The target is RelE from Pandoraea, the toxin of a toxin-antitoxin addiction module; the sequence may cover just one domain.

Target sequence: MPVARNRATETGQERIRIFVTRKFAGDARNAGIANDQLYKVAREWASRGVGGNPLGAGVVKARLRNGDFRALFLEKEEIWIIFAYLFDKQDEKNVGPKTLTGFKKLAKDFKNLPAKAFEEMLRSGALVEICKND

Starting nanobody sequence: DVQLQESGGGSVQAGGSLTLSCTASGLVIKIEYEGWYRQAPGKERELIATILGGGRTYYKDSVQGRFIITRDNTGDNTKSTVTLQMNRLKPEDTAVYYCNTISLGLFYSTWGQGTRVTVSS

The predicted pose of the binder on its target:
């Protein structure tokens, strides 16, 4: 199980593209979570298969800010990571079964989006790419 | 939860018009994407018209100028109705039409059940 991402470490690390939704960016800012941490978490998952808990359908849960927060991110083609949902672990409710089902459905639809639809989300700012030095 | 209701399909002769509707209800204020797709028998589902949260629209070349996508958020903002006005219909427009609604901020994606459009020559 920890071996799944070695291929990305060796060849594809510079090709990893990381995105946040507009809402996630605001929530992360309010939680004091900088892009550097998002980049590190996404990169460790993509390259080494660590720091994330796969929940199925390309949905992965990861810890942020020393474990005070959790993020759900979607992965596409093993090199695109899209951070979409942030929650405070102190809230009593984790991702419930109904909510997780919804996340999985979104992840499947994201994987199957026509390229033009994805391009429109980027152009409109519904998704924002984050870079290594951000 | 967001619930999605499609209507407006049916049969029409070539040259005619139909209006499809897709109503999203629930927490709909944060919709970033609504799209109309179609799937003809034996073909892949294709995106034909898109409207984003800010109102920008896009059309596949085969429907540009004939189809018009609009969104109506009138009222209490708990409903969003997207319509696809289809004019000068051709037999090759025959397909099952689906709407898809995505909210990244509310973290959901919903598809309609599909509505059949048949255009006879």
């Amino acid at each position: 199980m920890p071996v799944a991402r070695n291929r990305a470490t060796e060849t594809g690390q510079e090709r990893i593209r990381i995105f946040v939704t507009r809402k996630f960016a605001g929530d992360a800012r309010n939680a004091g979570i900088a892009n550097d941490q998002l980049y590190k978490v996404a990169r460790e998952w993509a390259s080494r298969g660590v720091g994330g808990n796969p929940l199925g359908a390309g949905v992965v849960k990861a810890r942020l800010r020393n474990g005070d927060f959790r993020a759900l991110f979607l992965e596409k083609e093993e090199i695109w990571i899209i951070f979409a949902y942030l929650f405070d672990k102190q809230d009593e409710k984790n991702v419930g079964p109904k909510t997780l089902t919804g996340f999985k459905k979104l992840a499947k639809d994201f994987k199957n989006l026509p390229a033009k639809a994805f391009e429109e989300m980027l152009r409109s700012g519904a998704l924002v790419e984050i870079c290594k030095n951000d | 939860d967001v619930q999605l209701q499609e209507s407006g399909g049916g049969s029409v002769q070539a040259g005619g018009s139909l209006t499809l509707s897709c109503t999203a209800s629930g927490l709909v204020i944060k919709i970033e994407y609504e799209g109309w797709y179609r799937q003809a028998p034996g073909k892949e589902r294709e995106l034909i018209a898109t409207i984003l949260g800010g109102g920008r629209t896009y059309y596949k070349d085969s429907v540009q100028g004939r189809f018009i996508i609009t969104r109506d958020n009138t009222g209490d903002n708990t409903k969003s109705t997207v319509t696809l006005q289809m004019n000068r219909l051709k037999p090759e427009d025959t397909a099952v039409y689906y709407c898809n609604t995505i909210s990244l901020g509310l973290f959901y994606s919903t598809w309609g059940q599909g509505t059949r459009v048949t255009v006879s020559s």

The site is mostly helical, centred on target residues K98 to S124, with T21, R22, K23, A84, Y85, A126 and L127 alongside. Every structure and outcome here comes from computation, and no affinity has been measured. Numbering is sequential along each chain and follows no antibody scheme. Substitutions are always in the nanobody, and the residues they contact are the target's. Each round is compared with the baseline, the best design so far.

## Round 1: S109Y

S109 in CDR3 lies against target L106 and hydrogen-bonds to target D109. With tyrosine there, the design ranks far lower and is dropped. The model cannot place it reliably, perhaps because the ring overfills a space suited to serine.

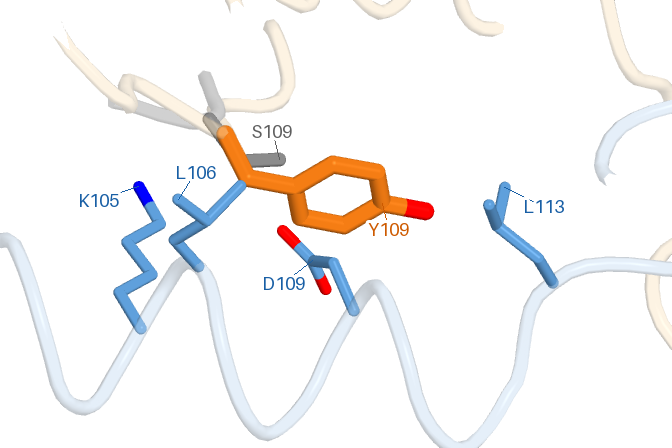
S109Y laid onto the earlier pose near target L106 and D109, with the old side chain gray, the new one orange and target residues blue. Here and below, any dashes link polar atoms that lie close in one sampled model; some don't hold up in repeat predictions, and the text doesn't count them.

## Round 2: E32D and G105D

E32 in CDR1 rests on target A126, while G105 in CDR3 grazes K23. The pair is predicted to improve binding and becomes the baseline. D32 only brushes M121 and A126, but D105 forms a salt bridge with R22. That charge pairing is a plausible cause, although neither substitution is tested alone.

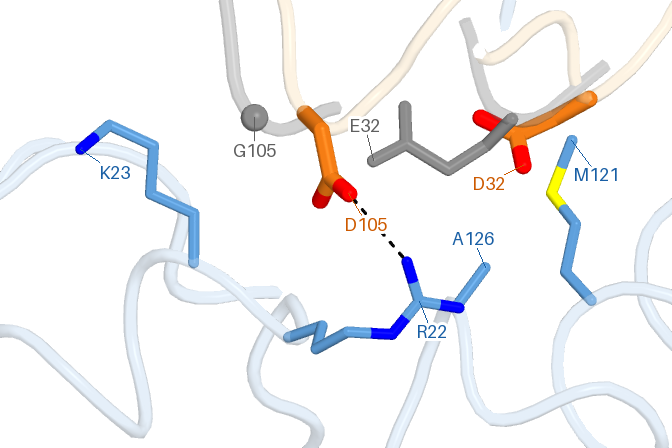
G105D and E32D with target R22, K23, M121 and A126.

## Round 3: Y33A

Y33 in CDR1 covers target L113, P114 and A117. The alanine variant ranks higher and is kept. A33 retains only L113, and nanobody L47 leaves P114. However, nanobody Y37 now meets N112, R56 meets E120, and Y58 hydrogen-bonds to the K116 backbone. Removing the ring may let these neighbours settle against the target.

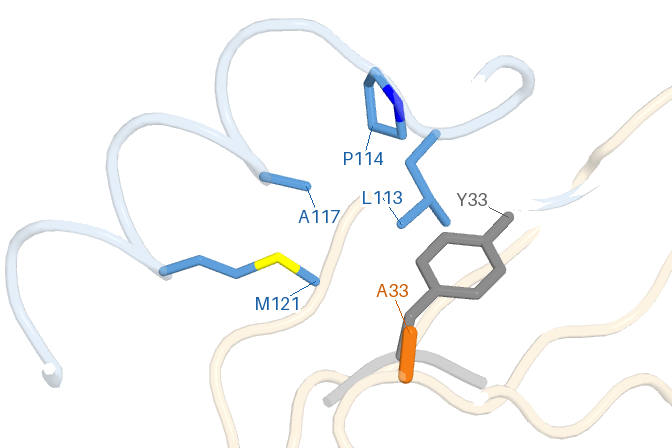
Y33A with target L113, P114, A117 and M121.

## Round 4: N100K and S103R

In CDR3, N100 lightly touches target D109, and S103 lightly touches L106. By the model, this variant is far less likely to bind, so the baseline stands. No dependable pose emerges. Lysine might seem a natural partner for D109, but one or both long, charged side chains may not fit.

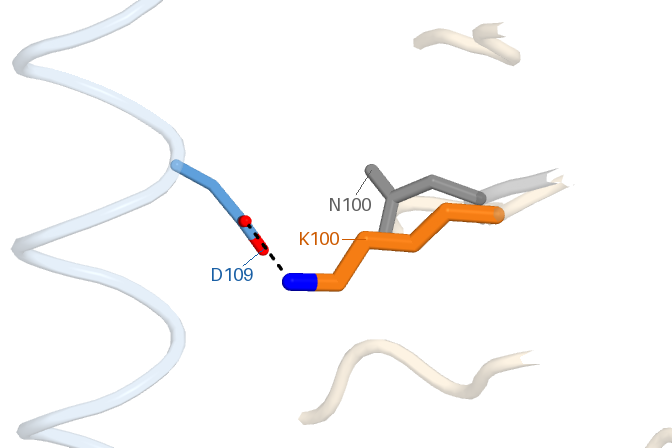
N100K beside target D109.

## Round 5: N100R and S109Q

N100 grazes target D109, while S109 contacts L106 and hydrogen-bonds to D109 and K105. Together the substitutions are predicted to impair binding severely and are discarded. The pose is again uncertain. Both positions have now been enlarged in two unfavourable variants each, which suggests little room near D109.

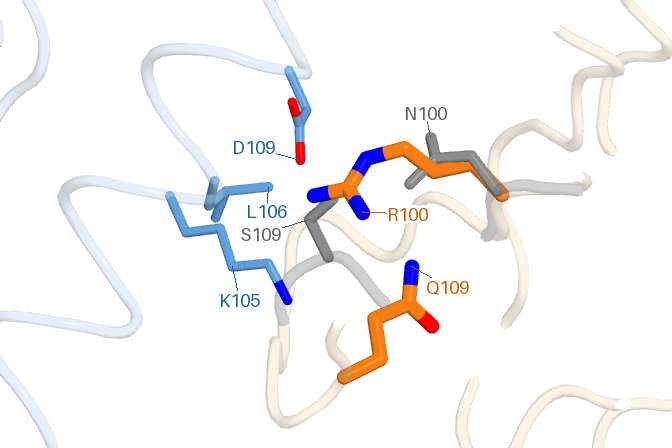
S109Q and N100R laid onto the earlier pose, with target K105, L106 and D109.

## Round 6: Y108R

Y108 in CDR3 makes only glancing contact with target L106. The ranking is essentially unchanged, and the baseline stays. Arginine is just as peripheral, probably explaining the tolerance, though nanobody I102 gains contact with F110.

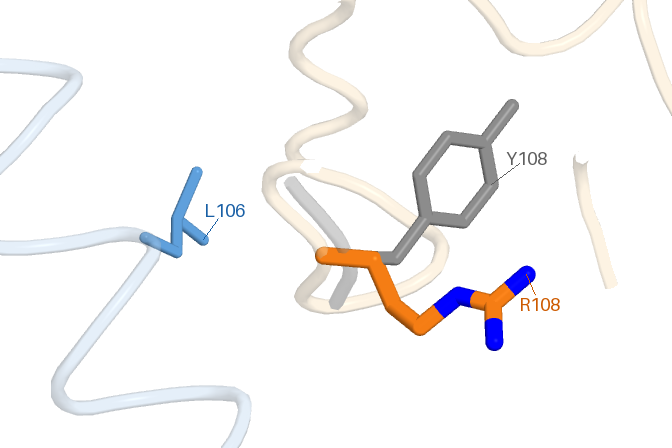
Y108R beside target L106.

## Round 7: D32N

D32 sits at the fringe of target R22, M121 and A126. Predicted binding holds steady, so asparagine is not adopted. N32 still skims M121 and A126, and nanobody Y37 gains a hydrogen bond to N112. The negative charge at 32 appears dispensable.

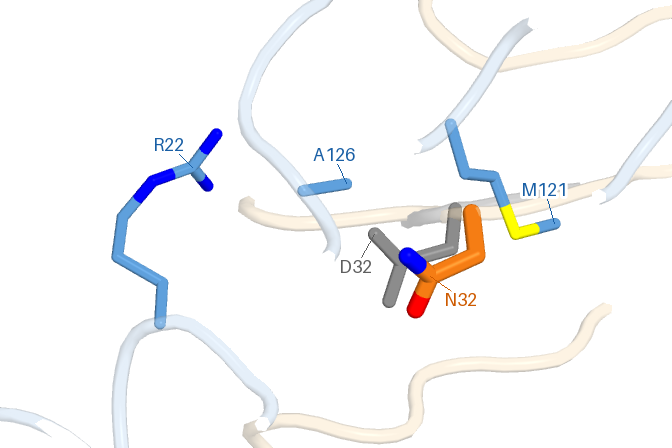
D32N with target R22, M121 and A126.

## Round 8: A33S and L52M

A33 touches target L113, and L52 in CDR2 lies on A117 and E120. This variant ranks about level with the baseline, which remains. S33 keeps L113, and M52 extends to M121. Both changes are conservative, and the extra contact brings no evident net benefit.

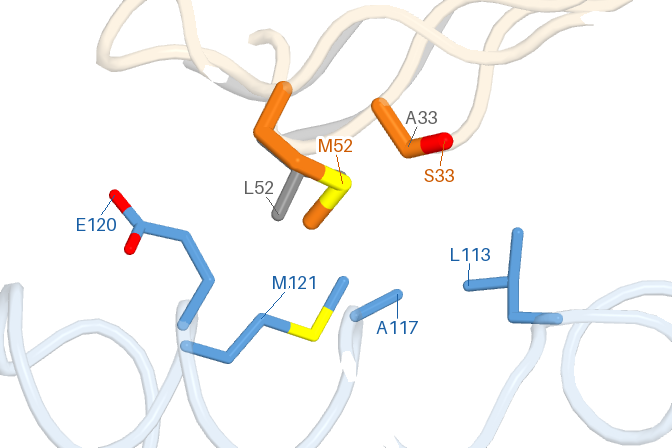
L52M and A33S with target L113, A117, E120 and M121.

## Round 9: F107L and Y108R

F107 in CDR3 sits against target K23, A84, Y85 and F103, while Y108 brushes L106. The model finds this pair more likely to bind, and both carry forward. L107 keeps all those partners but K23, R108 approaches the like-charged K98, and nanobody L47 gains L113. Since Y108R alone was neutral, leucine probably drives the gain, perhaps by fitting this hydrophobic patch more comfortably, though the two could cooperate.

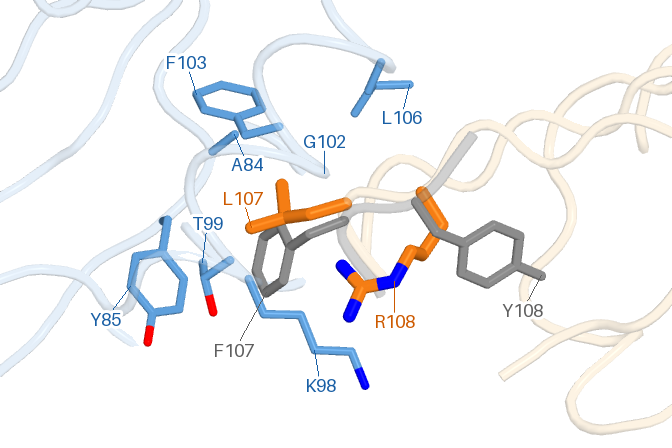
F107L and Y108R with target A84, Y85, K98, F103 and L106.

## Round 10: L52M, G53R, G54L and Y58L

All four lie in CDR2. L52 contacts target A117 and E120, G53 has no stable partner, and G54 skims E120. Y58 lies on P114 and K116, hydrogen-bonding to the latter's backbone. The combination ranks higher and becomes the baseline.

M52 adds M121, L54 reaches R123 and S124, and L58 rests on K116 and A117. Broader nonpolar coverage of this helix may outweigh two like-charge approaches, nanobody R53 to R22 and nanobody R56 to K116. No single substitution can take the credit.

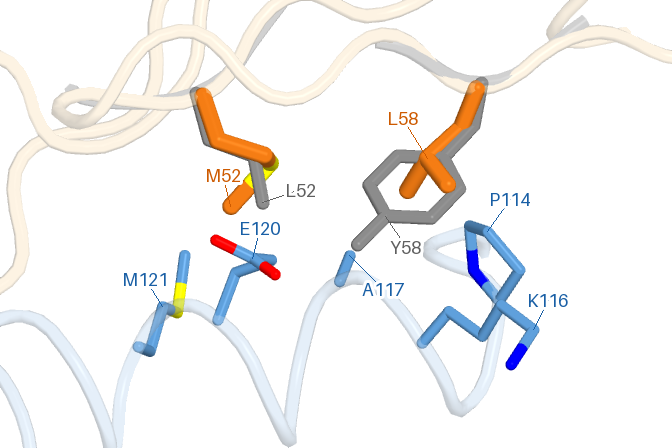
L52M and Y58L with target P114, K116, A117, E120 and M121.

## Round 11: L58K and D105Y

L58 contacts target K116 and A117. D105 pairs with R22, touches K23 and hydrogen-bonds to its backbone. The changes are predicted to impair binding and are set aside. K58 shifts to P114, and Y105 keeps only nonpolar contact with K23, although nanobody L107 gains L106. Losing the salt bridge could be responsible, as could placing lysine near target K116.

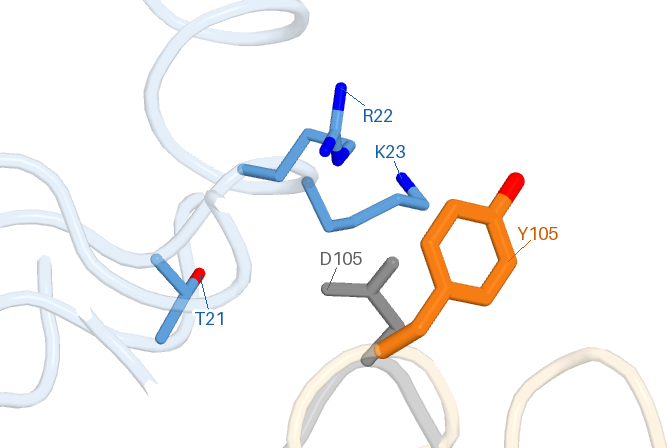
D105Y with target T21, R22 and K23.

## Round 12: L107I and S109N

L107 nestles against target A84, Y85 and F103, while S109 touches L106 and hydrogen-bonds to D109. The variant ranks far below the baseline and is dropped. I107 loses A84, and N109 keeps the hydrogen bond but trades L106 for K105. In the nanobody framework, W111 loses its hold on D109, and Y37 leaves N112. Even a modest enlargement at 109 may displace the framework, though isoleucine could contribute.

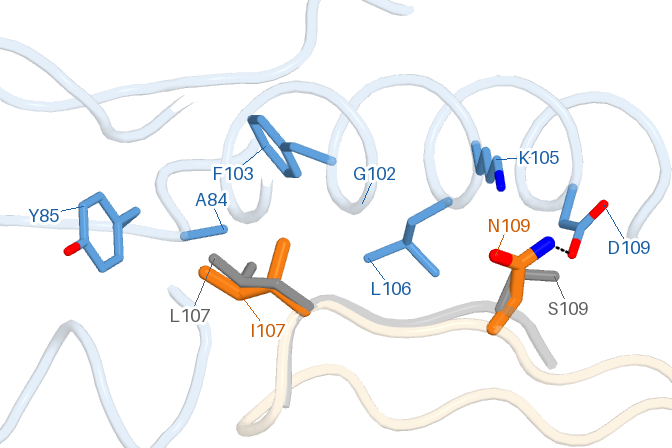
L107I and S109N with target A84, Y85, F103, K105, L106 and D109.

## Round 13: L54I and L107G

L54 leans on target R123 and S124, and L107 on A84, Y85 and F103. Predicted binding hardly moves, leaving the baseline in place. Both new residues make only faint contact, and nanobody S109 shifts from L106 to K105. The contacts do not explain this tolerance, but position 107 apparently needs no large side chain.

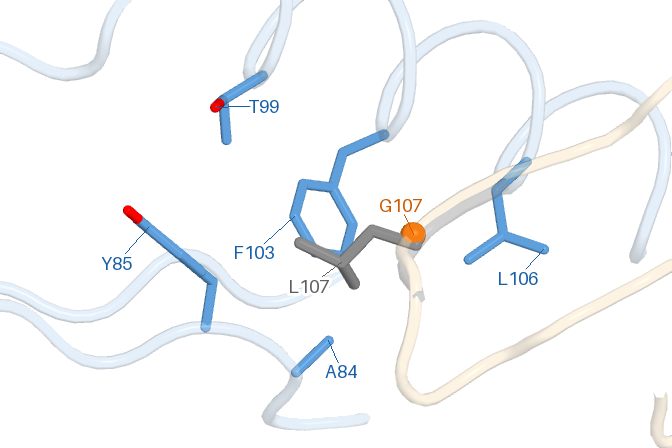
L107G with target A84, Y85, F103 and L106.

## Round 14: A33M and L58E

A33 now only skims target M121, while L58 contacts K116 and A117. The variant is about as likely to bind, by the model, and is not kept. M33 reaches L113, and E58 touches K116 without a salt bridge. Nanobody L47 moves from L113 to P114, and Y37 loses N112. Gains and losses may cancel, and flexible methionine seems acceptable at 33.

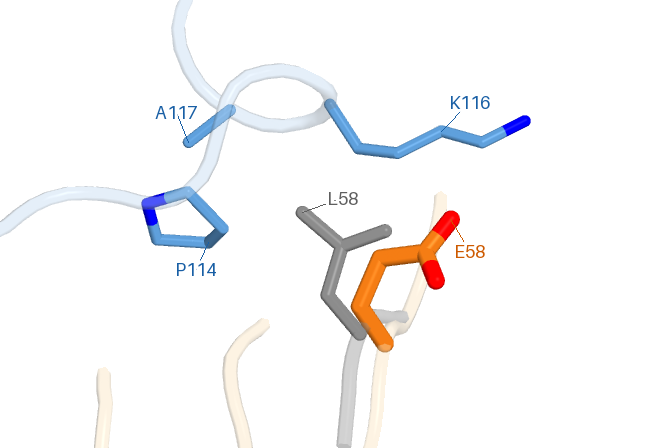
L58E with target P114, K116 and A117.

## Round 15: R53Y and L104N

R53 lies near the like-charged target R22. L104 in CDR3 is surrounded by T21, L106, F110, A126 and L127. Predicted binding is greatly impaired, so the baseline holds. Y53 merely brushes S124, and N104 retains only T21, while nanobody D32 gains A126. A polar amide is a poor match for this hydrophobic pocket and is the likelier cause, although it is not tested alone.

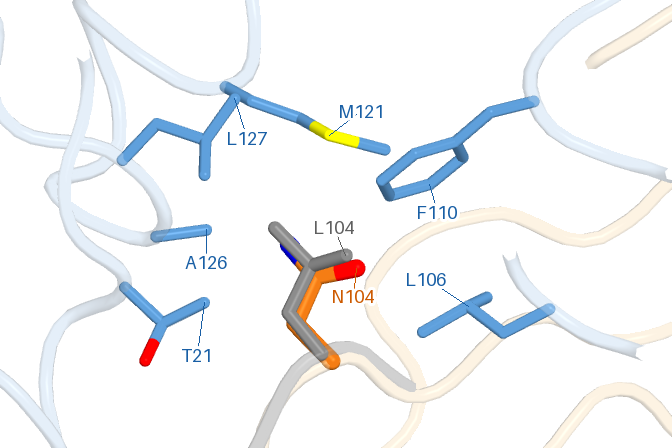
L104N with target T21, L106, F110, A126 and L127.

## Round 16: L54Y and R108Y

L54 contacts target R123 and S124, and R108 rests on G102. This pair ranks lower and is discarded. Y54 keeps only S124, Y108 just grazes L106, and nanobody R56 is no longer close to K116. The thinner packing may explain the decline, with neither change isolated.

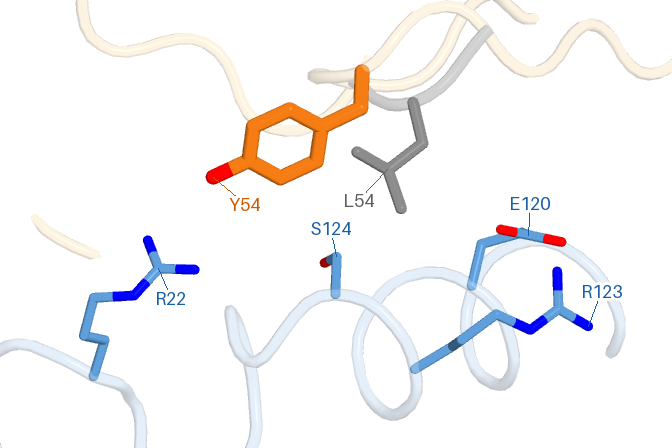
L54Y with target R22, E120, R123 and S124.

## What the target favors

The best design comes from round 10 and carries E32D, Y33A, L52M, G53R, G54L, Y58L, G105D, F107L and Y108R. It ranks far higher than the start, and its modelled interface is confident.

Final sequence: DVQLQESGGGSVQAGGSLTLSCTASGLVIKIDAEGWYRQAPGKERELIATIMRLGRTLYKDSVQGRFIITRDNTGDNTKSTVTLQMNRLKPEDTAVYYCNTISLDLLRSTWGQGTRVTVSS

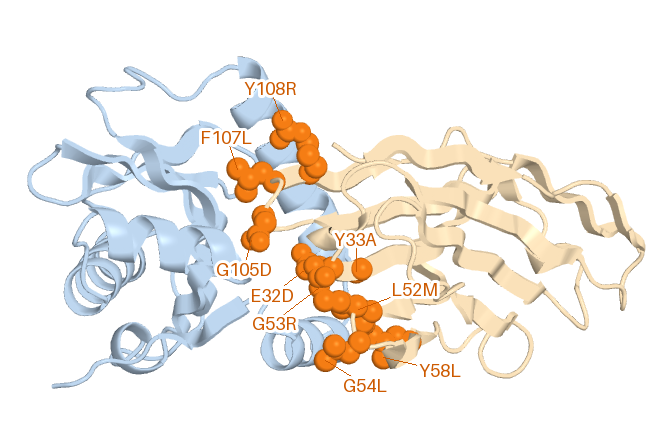
The final complex, with the target pale blue, the nanobody pale orange and side chains that differ from the start as orange spheres.

The predictions favor three main features in CDR3: leucine at 104 in the pocket around target L106, F110 and L127; aspartate at 105 facing target R22; and serine at 109, which joins framework W111 in hydrogen-bonding to target D109. In CDR2, they favor aliphatic side chains at 52 and 54 along target A117 to S124, with R56 pairing with E120. Nanobody positions 32, 58, 107 and 108 allow some variety, though leucine looks preferable to phenylalanine at 107.

The predictions argue against tyrosine at nanobody position 33 and anything larger than serine at 109. They also disfavor long basic residues at 100, a polar residue at 104 and loss of the acid at 105, although these three lessons rest on paired substitutions.